# Editing a two-helix minibinder against an Aeromonas protein

The target, a zonular occludens toxin domain-containing protein from Aeromonas, perhaps just one domain of it: MITLITGTPGSGKTLRCVEMLADLRNSDDPKTRSRLIFSNIIDLAPEIGAVAEFDPLRWMDLPEGSLIVVDEFQDFWPSRPSGSKRPESVAALNTHRHRGIDFVLLTQHPGLVDQDIRALVGRHLHAYRPRAQEHSVWYEWSYCETACQPKLKPIPEKKSSTKIFLLCINPQ

The starting minibinder: NKEDDEIFIKLKRAQLKFVFEKIRKILRRAKENGKPLSPRDIRELRNAMMIIIRIIKDIIEALQ

Backbone model:
Amino acid sequence: MITLITGTPGSGKTLRCVEMLADLRNSDDPKTRSRLIFSNIIDLAPEIGAVAEFDPLRWMDLPEGSLIVVDEFQDFWPSRPSGSKRPESVAALNTHRHRGIDFVLLTQHPGLVDQDIRALVGRHLHAYRPRAQEHSVWYEWSYCETACQPKLKPIPEKKSSTKIFLLCINPQ
Amino acid sequence: NKEDDEIFIKLKRAQLKFVFEKIRKILRRAKENGKPLSPRDIRELRNAMMIIIRIIKDIIEALQ
């Protein structure tokens, strides 16, 4: 699974990711709870137990069953010109499932990142924080939604593929 | 089941080997540069050692 988390600075992207990692460590399934995690998130709580130093461009050299967390991932896989050759690190992503390797990739906006990676996203979470409030509105899609917003409807969405929830953001 | 446990232990052994090799590379890098371990090197070693302990605990729990 490739999970994309998008939002502006201060929107709660990193907090949402840390909560997902904490939930993983608290899973009832020992196989899930014990996953080896690689993360470049700065000052990640030691209780998560992640390997902090690794090269995201060499993710294919990491052990099977790893969860790979890349903050600011556009720095490693920026948008590429049409017709350009695929880097090895991108081409290898087609095989990540066979290795049991999953990704959590964080960036401000989908437009900043490699188009072949966008095509492989299986879960997209987007944070919007209106007017510096204490809460963010979250959207969720089962694909990369480049518009980063739900389709407008005349009635509140209870049956949409878009999920909306509130998350309290604590300033750091 | 026994097959799932064997697959899990095999994965944990591979993870352990990877983290030990990480430690070895840090120590080799410091020796080749002829300098004492930097504060960053010490943090990396502590991080790696904590991960090894977690992997060993996972293996012990699976064998119980």

The site on the target includes a polar stretch from Pro30 to Ser34, a greasy patch around Leu36, Phe38, Leu62 and Pro63, and loops running from Gly49 to Glu53 and from Glu64 to Ser66. The binder meets it with two helices. Every structure and verdict we discuss comes from computer prediction, with nothing measured at the bench. Each step edits the binder and is compared with the best design so far.

## Step 1: glutamine 15 to tyrosine, phenylalanine 18 to glutamate, arginine 54 to isoleucine

This variant underperforms badly in silico and has no reliable placement on the target. In the binder's first helix, Gln15 originally rests on target Leu36, and Phe18 on target Phe38, Leu62 and Pro63. Arg54, in the second helix, touches target Gly49. Burying glutamate in a greasy patch is a plausible cost, though we cannot separate the edits.

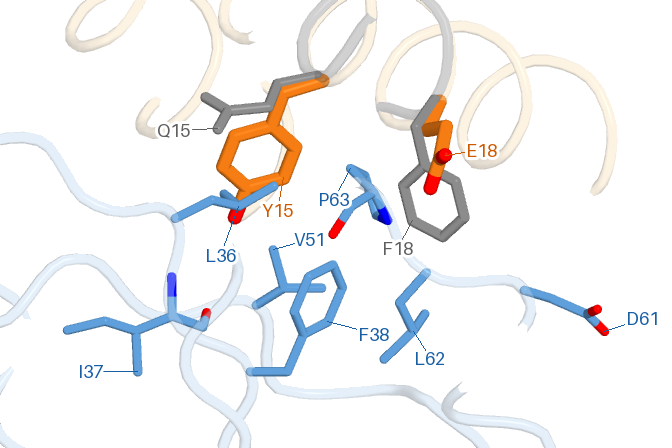
Glutamine 15 to tyrosine and phenylalanine 18 to glutamate, overlaid on the earlier pose near target Leu36, Phe38 and Pro63, with old side chains gray, new ones orange and target residues blue. Dashes in these pictures mark polar contacts in a single prediction; some don't hold up in repeat predictions, and the text doesn't count them.

## Step 2: phenylalanine 8 to tyrosine, glutamate 44 to aspartate, isoleucine 51 to phenylalanine

These edits are expected to hurt severely, and no trustworthy complex emerges. Binder Phe8 starts against target Lys31 and Ser34, Glu44 beside target Glu53, and Ile51 on target Gly49, Ala50 and Val51. A ring may be too bulky for that close fit against the loop.

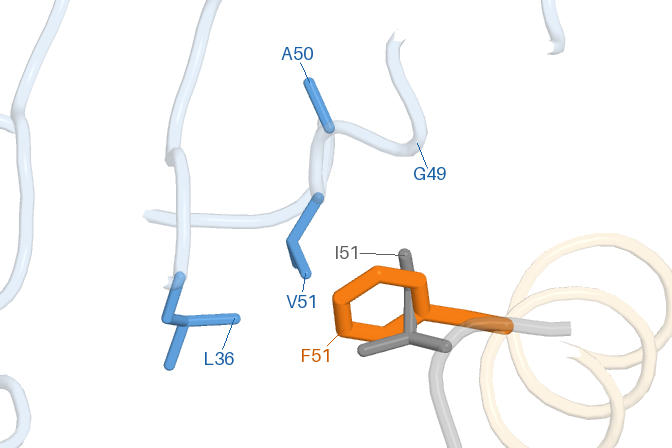
Isoleucine 51 to phenylalanine, beside target Gly49, Ala50 and Val51.

## Step 3: lysine 12 to arginine, glutamine 15 to arginine, glutamate 44 to aspartate, glutamate 61 to glutamine

The design underperforms by a wide margin in silico, with its docking left uncertain. Binder Lys12 originally hydrogen-bonds to the backbone of target Ser34, while Glu61 only grazes target Arg33. Arginine at 15 would bring a long, charged group toward target Leu36, which may be a poor match.

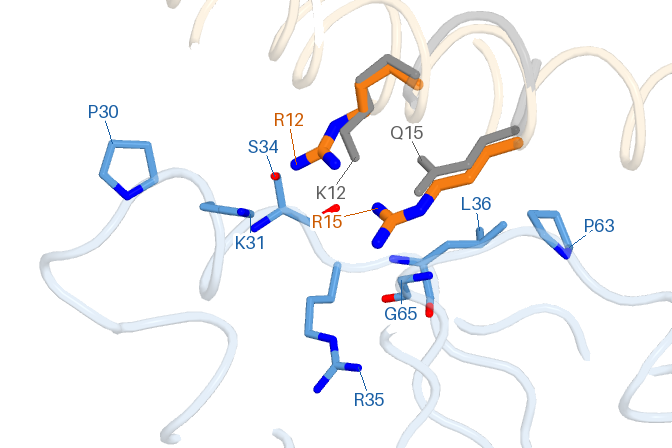
Lysine 12 and glutamine 15 to arginine, overlaid on the earlier pose near target Ser34, Leu36 and Pro63.

## Step 4: asparagine 47 to leucine, methionine 50 to phenylalanine, glutamate 61 to tyrosine

Here the variant roughly ties the starting design in silico. The binder shifts, and position 47 trades hydrogen bonds to the backbone of target Ala50 and Ala52 for packing on target Phe54. Binder position 50 leaves target Pro46, and Tyr61 finds no lasting partner. Binder Lys22 loses target Val51 and Glu53, while Gln15 gains a hydrogen bond to the backbone of target Glu64. Gains and losses appear to cancel, so we keep the original.

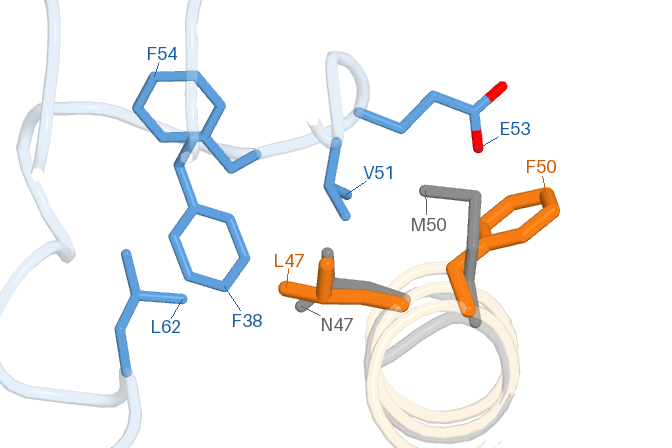
Asparagine 47 to leucine and methionine 50 to phenylalanine near target Val51, Glu53 and Phe54, with the old binder overlaid on the new pose.

## Step 5: lysine 12 to threonine, arginine 54 to serine, aspartate 58 to phenylalanine

We get a variant that underperforms heavily in silico and cannot be placed reliably. Binder Lys12 and Asp58 originally meet target Ser34 from opposite helices. Threonine is probably too short to preserve the lysine's hydrogen bond, and phenylalanine may crowd the same spot.

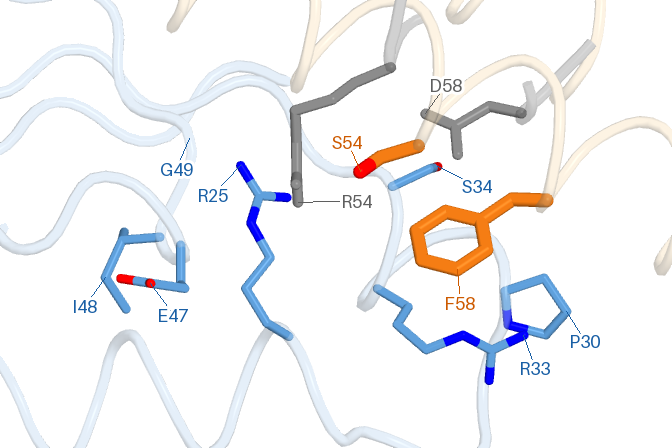
Aspartate 58 to phenylalanine and arginine 54 to serine, near target Arg25, Pro30 and Ser34.

## Step 6: phenylalanine 8 to aspartate, leucine 11 to tryptophan, glutamine 15 to tryptophan, glutamate 44 to lysine

This set is expected to hurt greatly, leaving no credible binding mode. The binder loses the ring that lies on target Lys31 and gains bulky rings where Leu11 and Gln15 meet target Glu64 and Leu36. Lysine at 44 could in principle attract target Glu53, but any such benefit fails to rescue the combination.

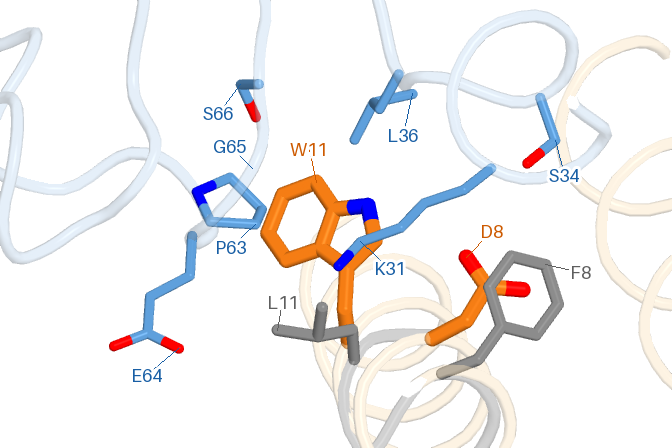
Leucine 11 to tryptophan and phenylalanine 8 to aspartate, overlaid on the earlier pose near target Lys31, Ser34 and Glu64.

## Step 7: lysine 12 to histidine, glutamine 15 to tryptophan, glutamate 44 to tyrosine

In silico, the result underperforms sharply, without a dependable pose. Histidine lacks lysine's reach toward target Ser34, and tryptophan needs much more room than glutamine over target Leu36. Either could matter, as could the new ring facing target Glu53.

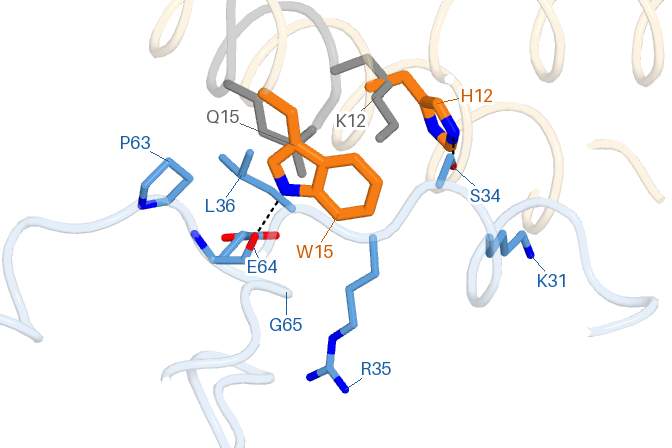
Glutamine 15 to tryptophan and lysine 12 to histidine, near target Ser34, Leu36 and Pro63.

## Step 8: leucine 11 to arginine, glutamine 15 to tyrosine, isoleucine 51 to phenylalanine

The edits are expected to do serious harm, and the binder's placement is unresolved. Arginine at 11 might suit target Glu64, but it arrives with rings at binder positions 15 and 51. Every enlargement at 15 so far accompanies a steep drop, suggesting limited room, although none is tested alone.

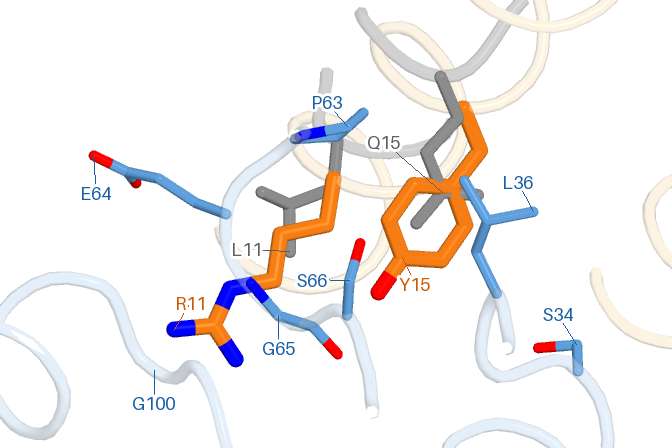
Glutamine 15 to tyrosine and leucine 11 to arginine, near target Leu36, Pro63 and Glu64.

## Step 9: glutamate 21 to lysine, arginine 24 to glutamine, arginine 54 to serine, aspartate 58 to asparagine

This design underperforms in silico. Binder positions 21 and 24 stay clear of the target. Ser54 removes a positive charge near target Arg25 but makes only glancing contact, while Asn58 adds a hydrogen bond to the backbone of target Ser34. However, the binder shifts: Phe18 leaves target Phe38, and Lys22 leaves target Val51 and Glu53. Those losses may outweigh the gains here, though step 4 tolerates them.

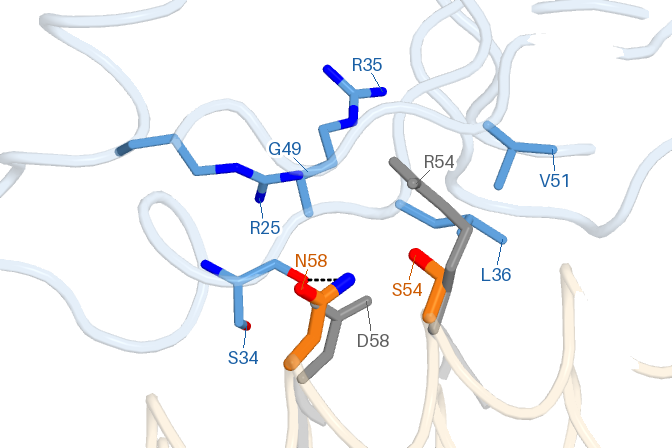
Arginine 54 to serine and aspartate 58 to asparagine near target Arg25, Ser34 and Gly49, with the old binder overlaid on the new pose.

## Step 10: arginine 54 to proline

On its own, this edit is expected to hurt. It removes the like-charge pairing with target Arg25, but also the packing on target Gly49, and the proline merely brushes target Ser34. Binder Lys22 and Arg29 gain salt bridges to target Glu53, yet these evidently do not compensate. Proline cannot donate a backbone hydrogen bond, so it may disturb the second helix.

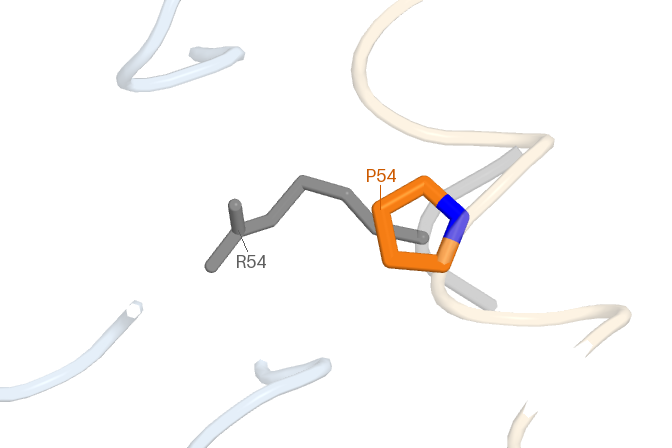
Arginine 54 to proline, with the old binder overlaid on the new pose and no target residue near enough to draw.

## Step 11: leucine 16 to isoleucine

The variant outperforms the starting design in silico and becomes the best design so far. Neither side chain at this first-helix position keeps contact with the target, so local contacts do not explain the gain. Elsewhere, binder Asp5 forms a salt bridge with target Lys31, Lys12 settles against target Ser34, and Gln15 hydrogen-bonds to the backbone of target Glu64. The second helix gives up contacts with target Gly49 and Ala52. We may be seeing a subtle reseating of the helices.

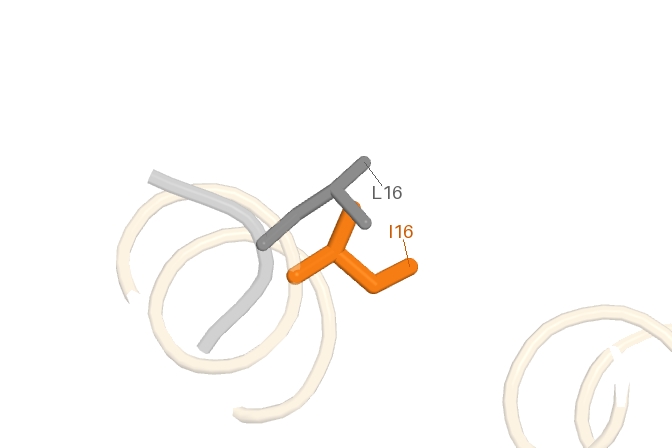
Leucine 16 to isoleucine, with no target residue near enough to draw.

## Step 12: leucine 11 to glutamine

This edit is expected to make little difference. Binder Leu11 lies against target Glu64 and Gly65, and glutamine keeps only the Glu64 contact. This polar edge seems to accept either a greasy or a polar side chain of moderate size. Leucine stays in the best design so far.

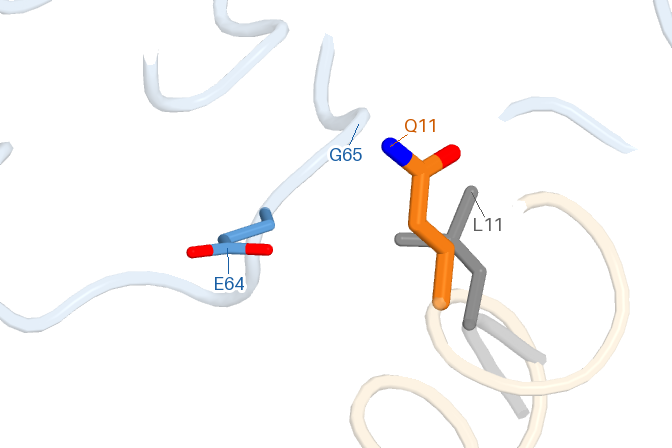
Leucine 11 to glutamine, beside target Glu64 and Gly65.

## Step 13: phenylalanine 8 to tryptophan, asparagine 47 to histidine, alanine 48 to leucine

Together these are expected to help, and we carry all three forward. Binder Trp8 keeps a ring against target Lys31. His47 preserves the hydrogen bond to the backbone of target Ala50 and adds packing on target Pro46 and Gly49, while Leu48 just skims target Val51. The gain comes despite a lost salt bridge between binder Arg40 and target Glu53. Histidine's ability to both bond and pack is an attractive explanation, but its share is not isolated.

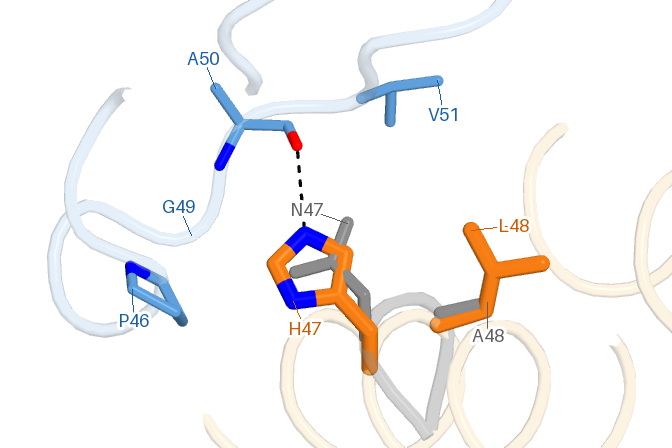
Asparagine 47 to histidine and alanine 48 to leucine, against target Pro46, Gly49, Ala50 and Val51.

## Step 14: leucine 11 to glutamine, arginine 54 to threonine, aspartate 58 to alanine, alanine 62 to valine

This combination outperforms the best design so far in silico and takes its place. Binder Thr54 ends the like-charge pairing with target Arg25 and rests on target Ser34. Ala58 gives up a salt bridge to target Arg33 and contact with Ser34, but stays on target Pro30. Val62 also touches that proline and extends to target Lys31. Binder Gln11 meets target Glu64 and Gly65, while Lys12 loses some of its hold on target Ser34.

Compact packing along the second helix may explain the gain. Removing Arg54 is no guarantee, since the earlier variants lacking it all underperform.

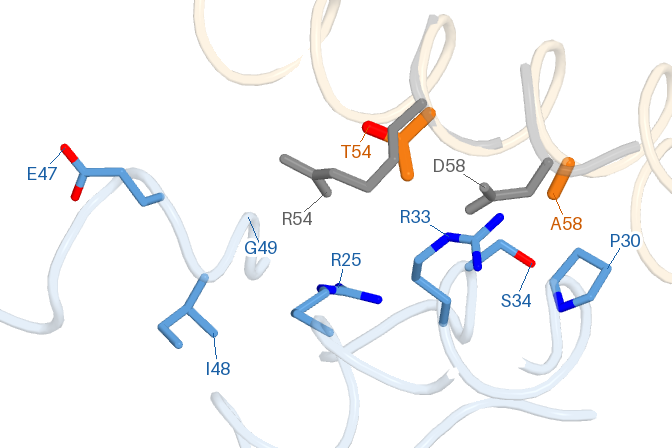
Arginine 54 to threonine and aspartate 58 to alanine, near target Arg25, Pro30, Arg33 and Ser34.

## Step 15: aspartate 4 to phenylalanine, glutamine 15 to threonine, valine 19 to methionine, isoleucine 55 to asparagine

These edits are expected to hurt, and we leave them behind. Binder Thr15 still touches target Leu36 but loses Pro63 and the hydrogen bond to the backbone of Glu64. Met19 adds target Val51 to its contact with Leu36, while binder positions 4 and 55 remain marginal. Shortening position 15 is a likely cost, suggesting that glutamine's length suits this spot.

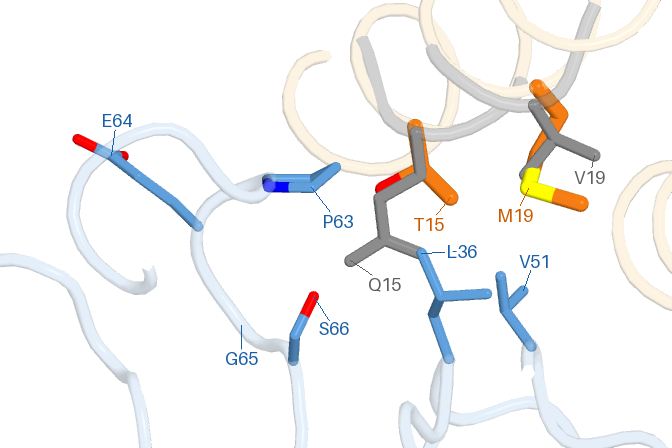
Glutamine 15 to threonine and valine 19 to methionine, near target Leu36, Val51, Pro63 and Glu64.

## Step 16: aspartate 5 to tyrosine, valine 19 to histidine, lysine 22 to arginine

The variant underperforms markedly in silico. Binder Tyr5 loses the salt bridge to target Lys31, and position 19 moves from target Leu36 to Phe38. Arg22 keeps the hydrogen bond to the backbone of target Glu53, but neither the salt bridge nor the packing on target Val51. The unedited binder His47 also loses its grip on target Pro46, Gly49 and Ala50, so the damage appears to span both helices.

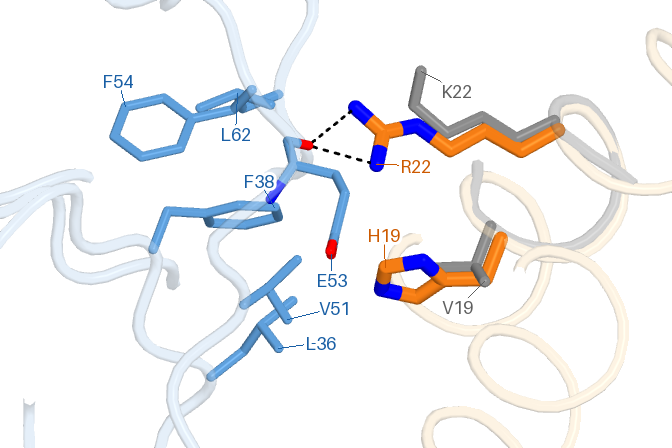
Lysine 22 to arginine and valine 19 to histidine near target Leu36, Phe38 and Glu53, with the old binder overlaid on the new pose.

## Step 17: lysine 12 to histidine, lysine 22 to serine, isoleucine 51 to leucine, alanine 58 to leucine

A large penalty is expected here, and no convincing complex forms. Shortening both binder lysines probably breaks their links to target Ser34 and Glu53. The leucines also change the shapes presented to target Gly49, Ala50 and Pro30. We cannot tell which edit matters most.

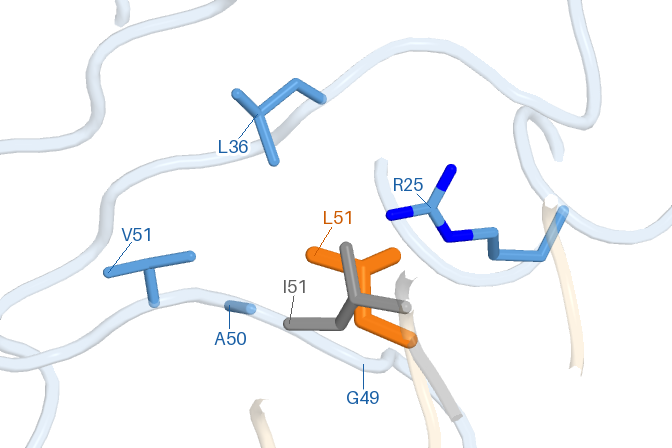
Isoleucine 51 to leucine, beside target Leu36, Gly49, Ala50 and Val51.

## What this target wants from a binder

The best design overall comes from step 14 and includes the edits of steps 11 and 13. It far outperforms the start in silico, and its interface is predicted with confidence.

Its sequence: NKEDDEIWIKQKRAQIKFVFEKIRKILRRAKENGKPLSPRDIRELRHLMMIIITIIKAIIEVLQ

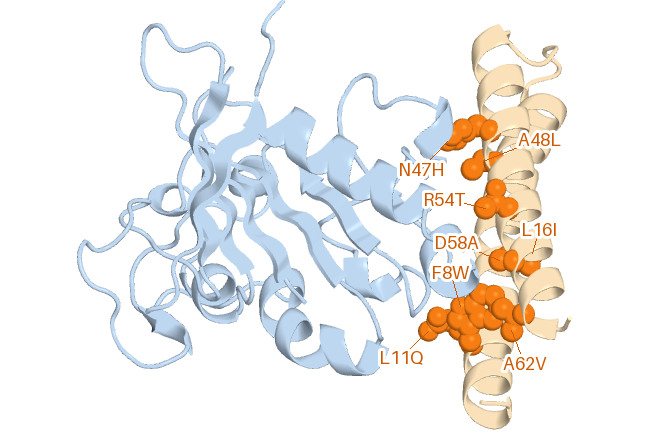
The final complex, with the target pale blue, the binder pale orange and side chains that differ from the start as orange spheres.

On the binder's first helix, the predictions favor Phe18 and Val19 covering the target's greasy patch, with Gln15 spanning Leu36 and Pro63 to reach the backbone of Glu64. Around them, an acid at 5 and a ring at 8 meet target Lys31, and lysines at 12 and 22 reach target Ser34 and Glu53. Position 11 accepts leucine or glutamine, and isoleucine is preferred at 16 for reasons that remain unclear.

On the second helix, they favor His47 and Ile51 against target Gly49 and Ala50, and compact residues at 54, 58 and 62 along target Ser34, Pro30 and Lys31. Binder Glu61 adds a salt bridge to target Arg33.

The predictions argue against proline at 54 and, less directly, against charge at 18, larger or shorter residues at 15, bulk at 51 or 58, and replacing the lysines at 12 and 22. Most of this evidence comes from combined edits, so these preferences are inferences that await experiment.